Side-chain changes in a minibinder against proteic killer suppression protein

The starting design is an 86-residue minibinder that lays a four-stranded sheet against a mostly helical patch of its target, the proteic killer suppression protein from Bacteroidota. The structures and the effects on binding all come from computation, and none has been measured.

Target sequence: MNIEFENAALEELYTNGATQDHQYKRLPKDIIKRYIKVVNYIKGVRRLEDLFLIKSLHYEKKKGDLNGVDAVWINDQYRLFFYSSPDETGIIVNALLFEISKHYE

Starting binder: GEKSYERTVNLDGEDYTMEVDIEEFDNGTMTVWLFLGGPEFYNFFAILPLSSTPKEIADTLVELAKSLLSEDETKEVEKEIEKIFN

Co-folded model of the target and the binder:
């Protein structure tokens, strides 16, 4: 899929392995490495539905308060949230990454 | 499963942490990762058959390194990769 980053911190984490942004600068190193792997898995699939084939991602489209948000697991405690959109052919191939979120419960 | 290896490599006078990660999948494949963290950061990956030998894994990682590193830097990375995979 085509990847875009909604904010500079997410891009810095992916390109530099670190960021100075206060939201993410304290992320454990193993979480940053797993985030990079997850981003590369998303890049490596042709379309959104192919994420279901990577069972370790636990891909879902959220409902309720997060309706329309796509989510994958970084691990059992962290999620990566993104928006997905189609290209001109109607196939969902674009991912706009917007948040690494610590999952509670 | 997952396997991880960590080495130090010196590239053009600067120390880098080199990490090699292997993730195995029940579909008969593995993902191999090479991370280099220092003054600059690099991440590389490839998908290989689970039947890949240590030499095949090592050769793949060296070819990934060549894509972004200089010839001299690649030689230093290759030495450390060979220590992991003999």
């Amino acid at each position: 899929m085509n990847i875009e980053f909604e904010n500079a911190a997410l891009e810095e984490l992916y390109t530099n392995g670190a960021t100075q942004d206060h939201q993410y600068k304290r992320l454990p190193k193993d979480i940053i490495k797993r985030y990079i792997k997850v981003v590369n898995y998303i890049k490596g699939v042709r379309r959104l539905e192919d994420l279901f084939l990577i069972k370790s991602l636990h891909y879902e489209k959220k409902k309720g308060d997060l309706n329309g948000v796509d989510a994958v697991w970084i691990n059992d405690q962290y999620r990566l949230f993104f928006y997905s959109s189609p290209d001109e052919t109607g196939i969902i191939v674009n991912a706009l990454l917007f948040e690494i979120s610590k999952h509670y419960e | 499963g997952e396997k991880s290896y960590e080495r130090t490599v010196n590239l053009d006078g600067e120390d880098y942490t080199m990490e090699v990660d292997i993730e195995e999948f029940d579909n008969g494949t593995m993902t191999v990762w090479l991370f280099l963290g220092g003054p600059e950061f690099y991440n590389f990956f490839a998908i290989l058959p689970l039947s890949s030998t240590p030499k095949e894994i090592a050769d793949t990682l060296v070819e990934l390194a060549k894509s972004l590193l200089s010839e001299d830097e690649t030689k230093e990375v290759e030495k450390e990769i060979e220590k992991i995979f003999n």

The binder's first two strands supply acidic side chains. E2 forms a salt bridge with target K37, E19 with target K33, and D21 with both, while E23 pairs with target R34 and hydrogen bonds to target Y41. The other two strands present mostly aromatic rings. Binder W33 lies against target K37, N40 and Y41, binder F35 against target K33 and K37, and binder F41 against target N16, G17 and I36. Binder N43 touches target I36 and hydrogen bonds to target N40, which binder F45 also meets. Each mutant is made from the best design so far and compared with it.

If E19→F is tested, it should come out behind the starting design. The glutamate on strand 2 has a salt bridge to target K33, and with phenylalanine there the binder cannot be placed reliably on the target. Losing the charge pair may be the cause, but there are no trustworthy new contacts to check that against. The starting design stays.

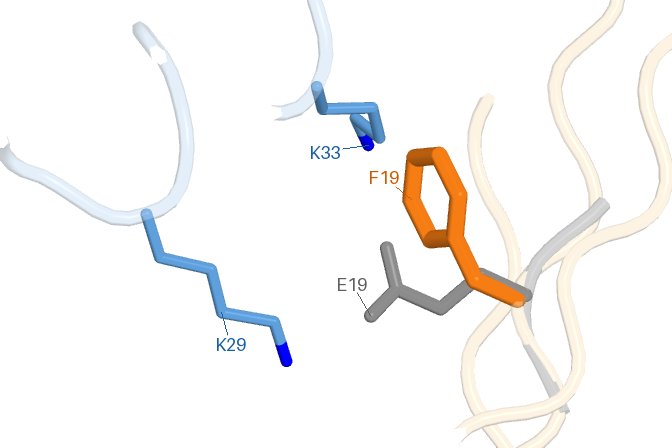
E19→F laid onto the starting pose near target K29 and K33, with the old side chain in gray, the new one in orange and target residues in blue. These views use one predicted model apiece and draw its polar contacts as dashes; only those that persist from model to model count as bonds in the text.

What G37→F does, basically, is boost predicted binding a great deal. The glycine on strand 3 has no lasting contact with the target, whereas the ring rests on target K29 and K33. Lysine has a long hydrocarbon stem beneath its charge, and covering those stems probably explains the gain. Elsewhere, binder D26 picks up a salt bridge to target K55 and binder F35 reaches target I36, although binder N43 loses its hold on target I36 and N40. This becomes the best design so far.

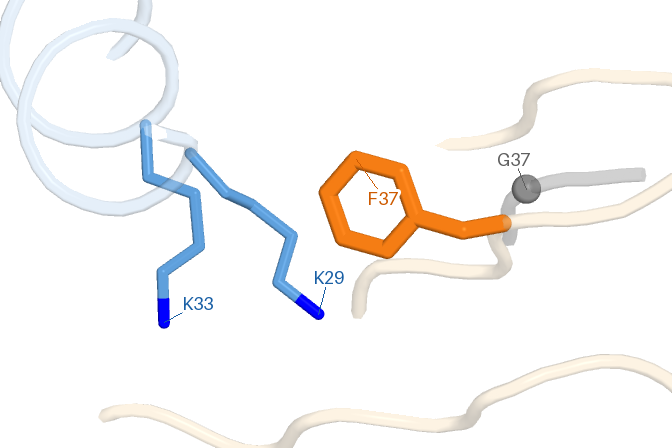
G37→F beside target K29 and K33.

If F37→V is made, binding to the target is likely to be much poorer. The ring that covers target K29 and K33 is gone, and no dependable binding arrangement emerges. Valine is hydrophobic and suits a strand, so my guess is that it lacks the reach.

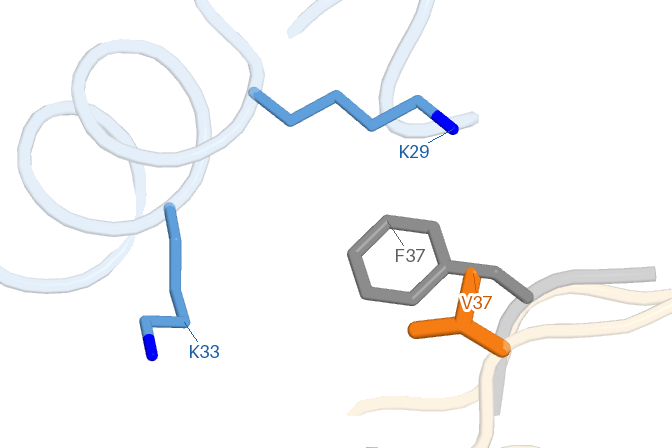
F37→V with target K29 and K33.

After D21→E, the predicted affinity for the target is lower. On strand 2, either acid forms salt bridges with target K33 and K37, and glutamate even adds packing against K33. However, binder W33 stops resting on target Y41. The extra methylene may disturb the neighboring fit while bringing no new charge. Binder D21 stays.

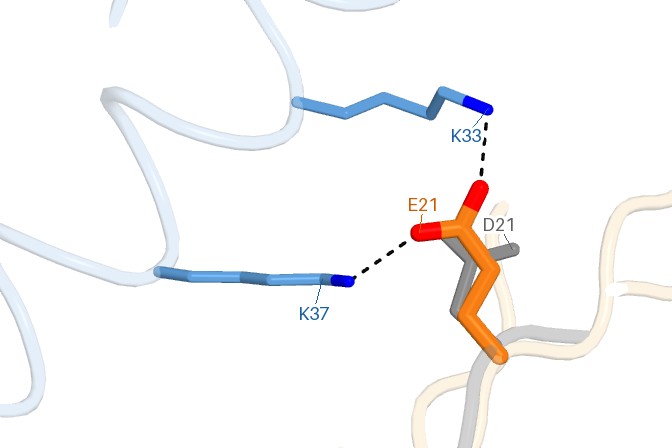
D21→E next to target K33 and K37.

If N43→I is tested, it should fall behind the best design so far. The asparagine on strand 4 now only grazes target Y14 and I36. Isoleucine settles against I36, but binder F35 loses its contact with that same target residue, so the new side chain may be displacing a more useful one.

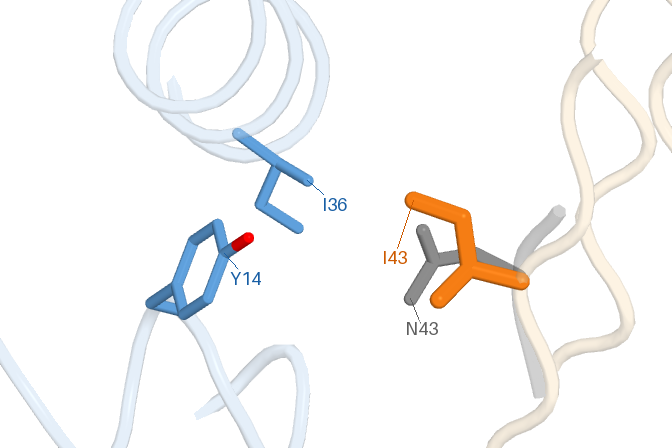
N43→I with target Y14 and I36.

What F37→S is expected to do is reduce binding sharply. Serine makes no consistent contact in place of the ring's packing on target K29 and K33, and binder F41 also comes away from target T15. With glycine, valine and serine all far behind phenylalanine, this position seems to need a large nonpolar surface. Binder F37 is kept.

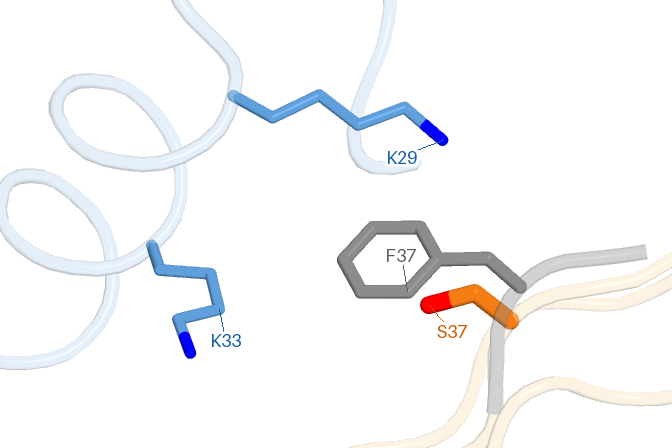
F37→S near target K29 and K33.

If E19→F is made now, with binder F37 in place, binding is likely to be better. The glutamate has salt bridges to target K29 and K33 but also sits near the like charge of target D30. Phenylalanine removes that repulsion and lies against both lysines. Hydrogen bonds appear from binder S4 to target K33 and from binder T17 to target K29, and binder D21 shifts its packing from target K37 to K33. Binder E23 loses its bridge to target R34, and binder F45 its contact with target N40.

The same change hurts in the starting design, so the context matters. Plausibly F37, on the adjacent binder strand, anchors the lysines and lets a second ring extend the nonpolar patch. The change is carried forward.

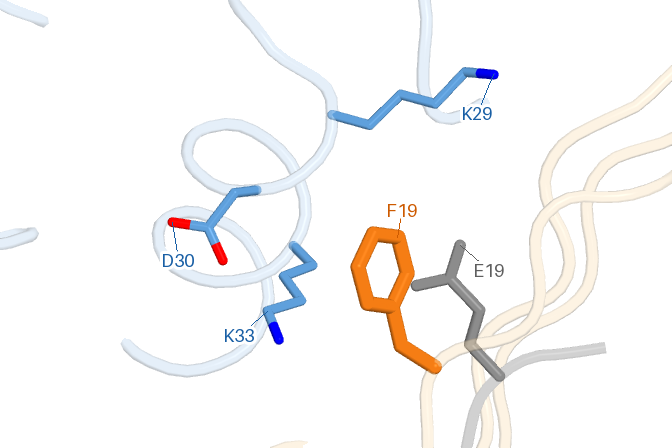
E19→F with target K29, D30 and K33.

After F25→Y, the computed affinity is much lower. Both rings, on strand 2, touch target Y41, and the new hydroxyl adds a hydrogen bond to it. In exchange, target Y41 loses its hydrogen bond with binder W33 and its packing with binder T31, and binder E23 lets go of target S56. The added bond appears to upset a better arrangement, so binder F25 stays.

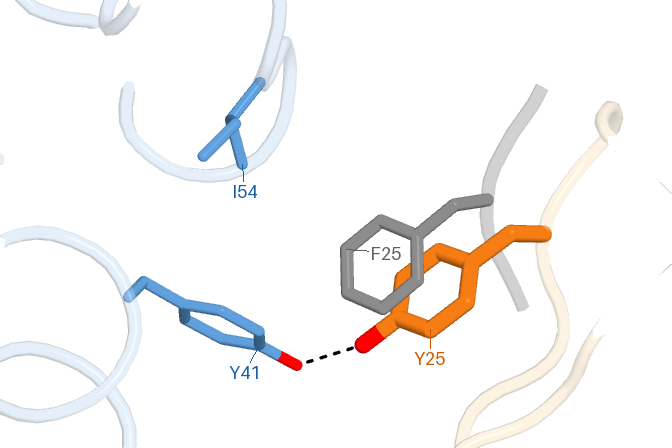
F25→Y beside target Y41 and I54.

If T17→D is tested, it should come out ahead of the best design so far. Threonine on strand 2 touches and hydrogen bonds to target K29, and aspartate replaces that with a salt bridge. This probably complements the rings, which cover the lysine's stem while the acid meets its tip. Among other adjustments, binder E23 switches from target K37 back to R34, and binder T31 takes over from W33 in hydrogen bonding to target Y41. D17 joins F19 and F37 in the binder.

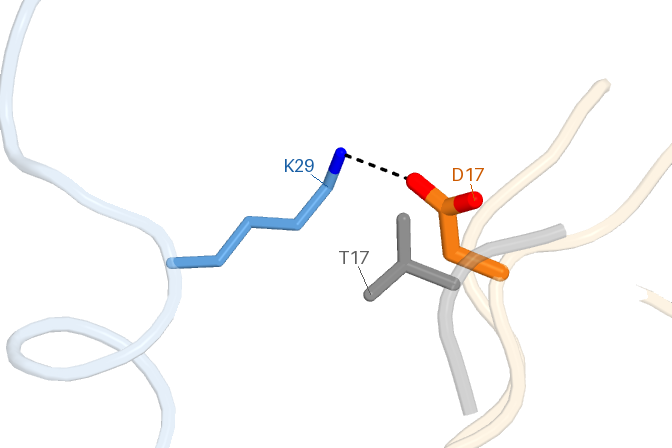
T17→D next to target K29.

What F41→W does, basically, is cut modelled binding by a lot. Binder F41, on strand 4, fits against target T15, N16, G17 and I36. Tryptophan keeps target N16 and G17 but trades T15 and I36 for I32, and the bridge from binder E23 to target R34 goes too. The larger ring apparently cannot sit in the same spot, and it is dropped.

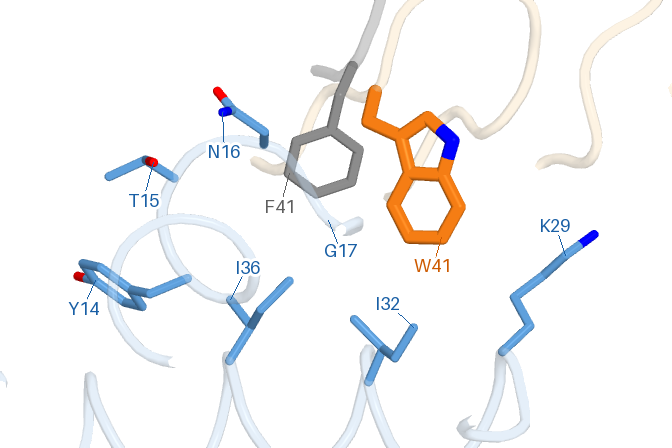
F41→W among target Y14, T15, N16, G17, K29, I32 and I36.

If F35→L is made, binding is likely to be far poorer. The phenylalanine on strand 3 spans target K33, I36 and K37, while leucine only brushes K33. The whole binder shifts, separating its E2 from target R34, its S4 from target K33 and its F19 from target K29. That suggests the ring helps set how the sheet sits on the helix.

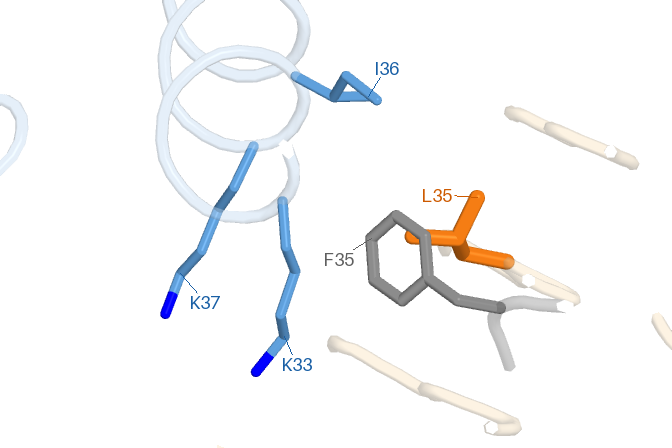
F35→L with target K33, I36 and K37.

After F41→Y, the affinity is predicted to be much lower. The binder's new tyrosine touches target T15, N16, G17 and I36, just as phenylalanine does. Binder E23 loses its bridge to target R34, while binder W33 gains a hydrogen bond to the target's own Y41. These contacts do not really explain so large a drop, though the hydroxyl may be shielded from water without finding a partner. Binder F41 stays.

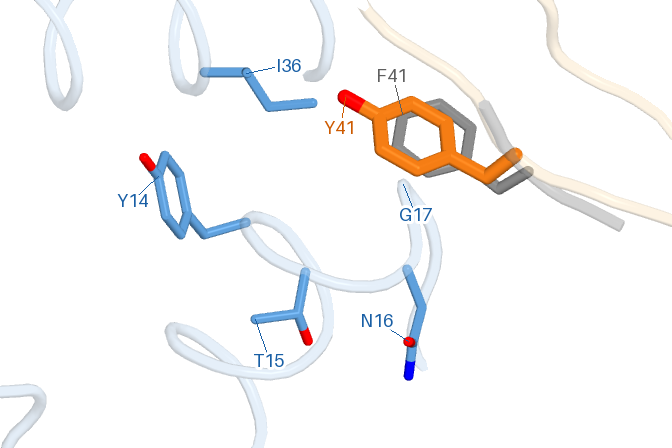
Binder F41→Y among target Y14, T15, N16, G17 and I36.

If F35→Y is tested, it should land far behind the best design so far. Tyrosine still rests on target K33 and I36 and adds a hydrogen bond to the K33 backbone, but it leaves target K37. Binder D21 also loses its packing and salt bridge with that lysine, and binder E23 moves over to it from target R34. Making room for the hydroxyl seems to disrupt this area, so binder F35 is kept.

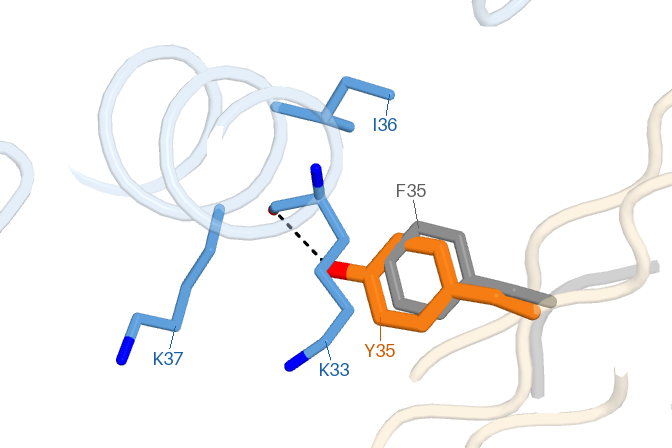
F35→Y beside target K33, I36 and K37.

What F44→G does, in the prediction, is boost binding. Neither residue at this strand 4 position keeps up any contact with the target, so the contacts offer no explanation. An indirect effect on the shape or flexibility of the sheet is possible. The glycine is carried forward.

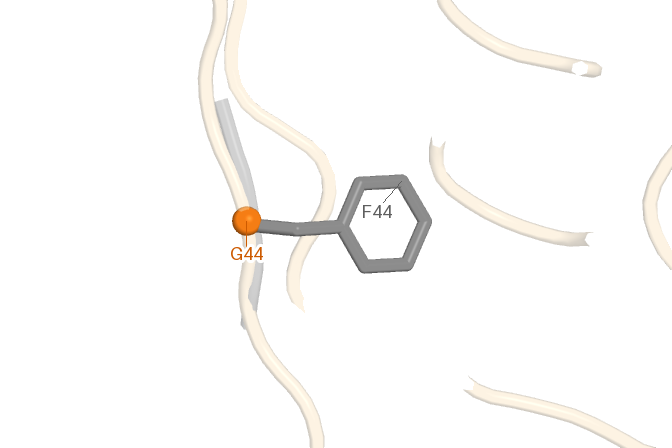
F44→G, with no target residue close enough to be drawn.

If G44→S is made, binding is likely to be comparable. Serine, like glycine, has no stable contact with the target. Since both small residues fare alike and phenylalanine trails glycine, low bulk may be what counts here. Binder G44 remains.

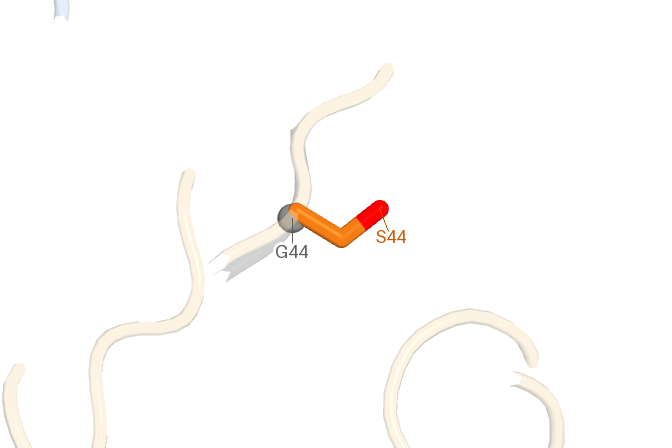
G44→S, with no target residue near enough to show.

After T31→G, the expected affinity is far lower. Threonine on strand 3 hydrogen bonds to target Y41, and glycine offers nothing in its place. Binder D26 also loses its salt bridge to target K55, and binder F45 comes off target N40. Removing the side chain probably leaves a gap beside the tyrosine and may loosen the strand, so the change is not kept.

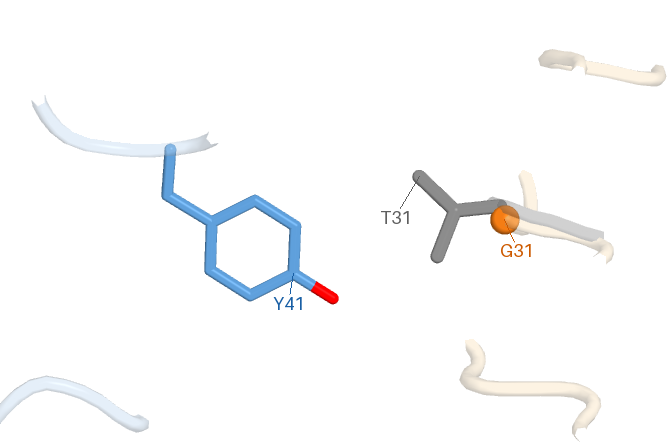
T31→G next to target Y41.

If W33→D is tested, it should come out a long way behind the best design so far. The tryptophan on strand 3 covers target K37, N40 and Y41 and hydrogen bonds to the last of these. Aspartate makes only a hydrogen bond to target N40. Binder N43 also bonds to that asparagine and binder F25 reaches target I54, but these gains seemingly cannot replace the broad indole surface. Binder W33 stays.

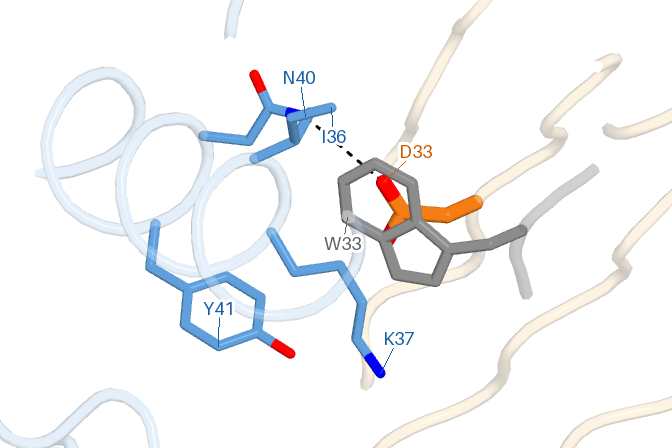
W33→D with target I36, K37, N40 and Y41.

What T31→V does, basically, is leave predicted binding about as it was. Valine swaps the hydrogen bond to target Y41 for nonpolar contact with it, while binder D21 loses its packing against target K33. Valine and threonine have nearly the same shape, so, given how poorly glycine fares, filling the space seems to matter more than the hydroxyl. Binder T31 is retained.

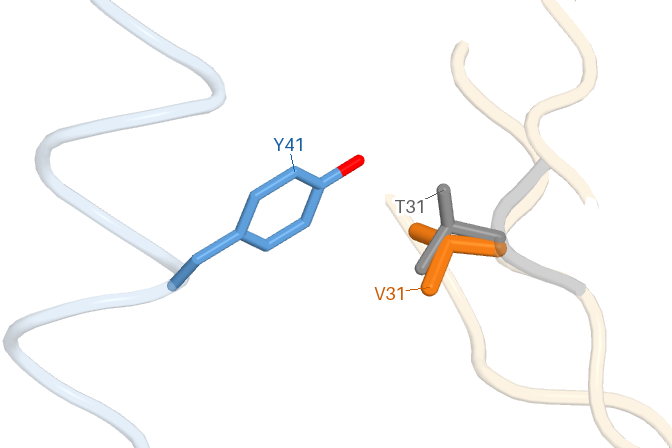
T31→V beside target Y41.

The best design overall is T17→D + E19→F + G37→F + F44→G. It is predicted to bind far better than the starting design, and its interface is modelled with confidence.

Final binder: GEKSYERTVNLDGEDYDMFVDIEEFDNGTMTVWLFLFGPEFYNGFAILPLSSTPKEIADTLVELAKSLLSEDETKEVEKEIEKIFN

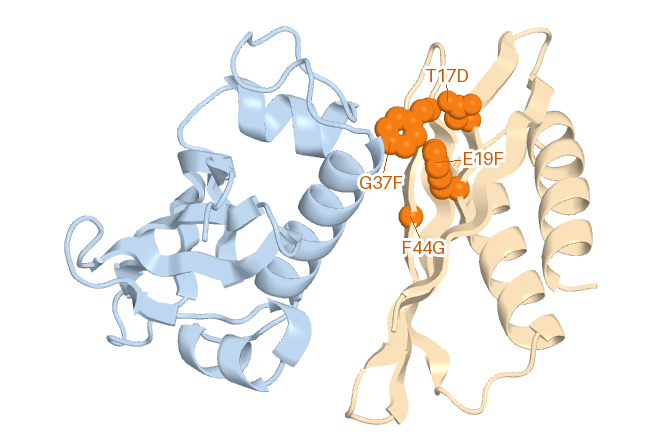
The whole final complex, with the target in pale blue, the binder in pale orange and the side chains that differ from the start as orange spheres.

What the predictions favor against this target is a sheet that meets both parts of its lysines, with rings on the stems and acids at the tips. Phenylalanines at binder positions 19, 35 and 37 together cover target K29, K33 and K37, though F19 helps only in the design that already has F37. Around them, binder E2, D17, D21, E23 and D26 pair with the basic surface formed by target K29, K33, R34, K37 and K55. Aspartate is preferred to threonine at binder position 17 and to glutamate at 21.

Around target N40 and Y41, the predictions favor binder W33 and F25, with a compact branched residue, threonine or valine, at 31. Binder F41 suits the patch formed by target T15, N16, G17 and I36. Binder position 44 does better with glycine or serine, for reasons the contacts do not reveal.

The changes to avoid in the binder, going by these models, are smaller side chains at 31, 33, 35 or 37, tyrosine at 25, 35 or 41, tryptophan at 41 and isoleucine at 43. Several of these gain a contact of their own while their neighbors lose others, so judge each change by what happens across the whole interface.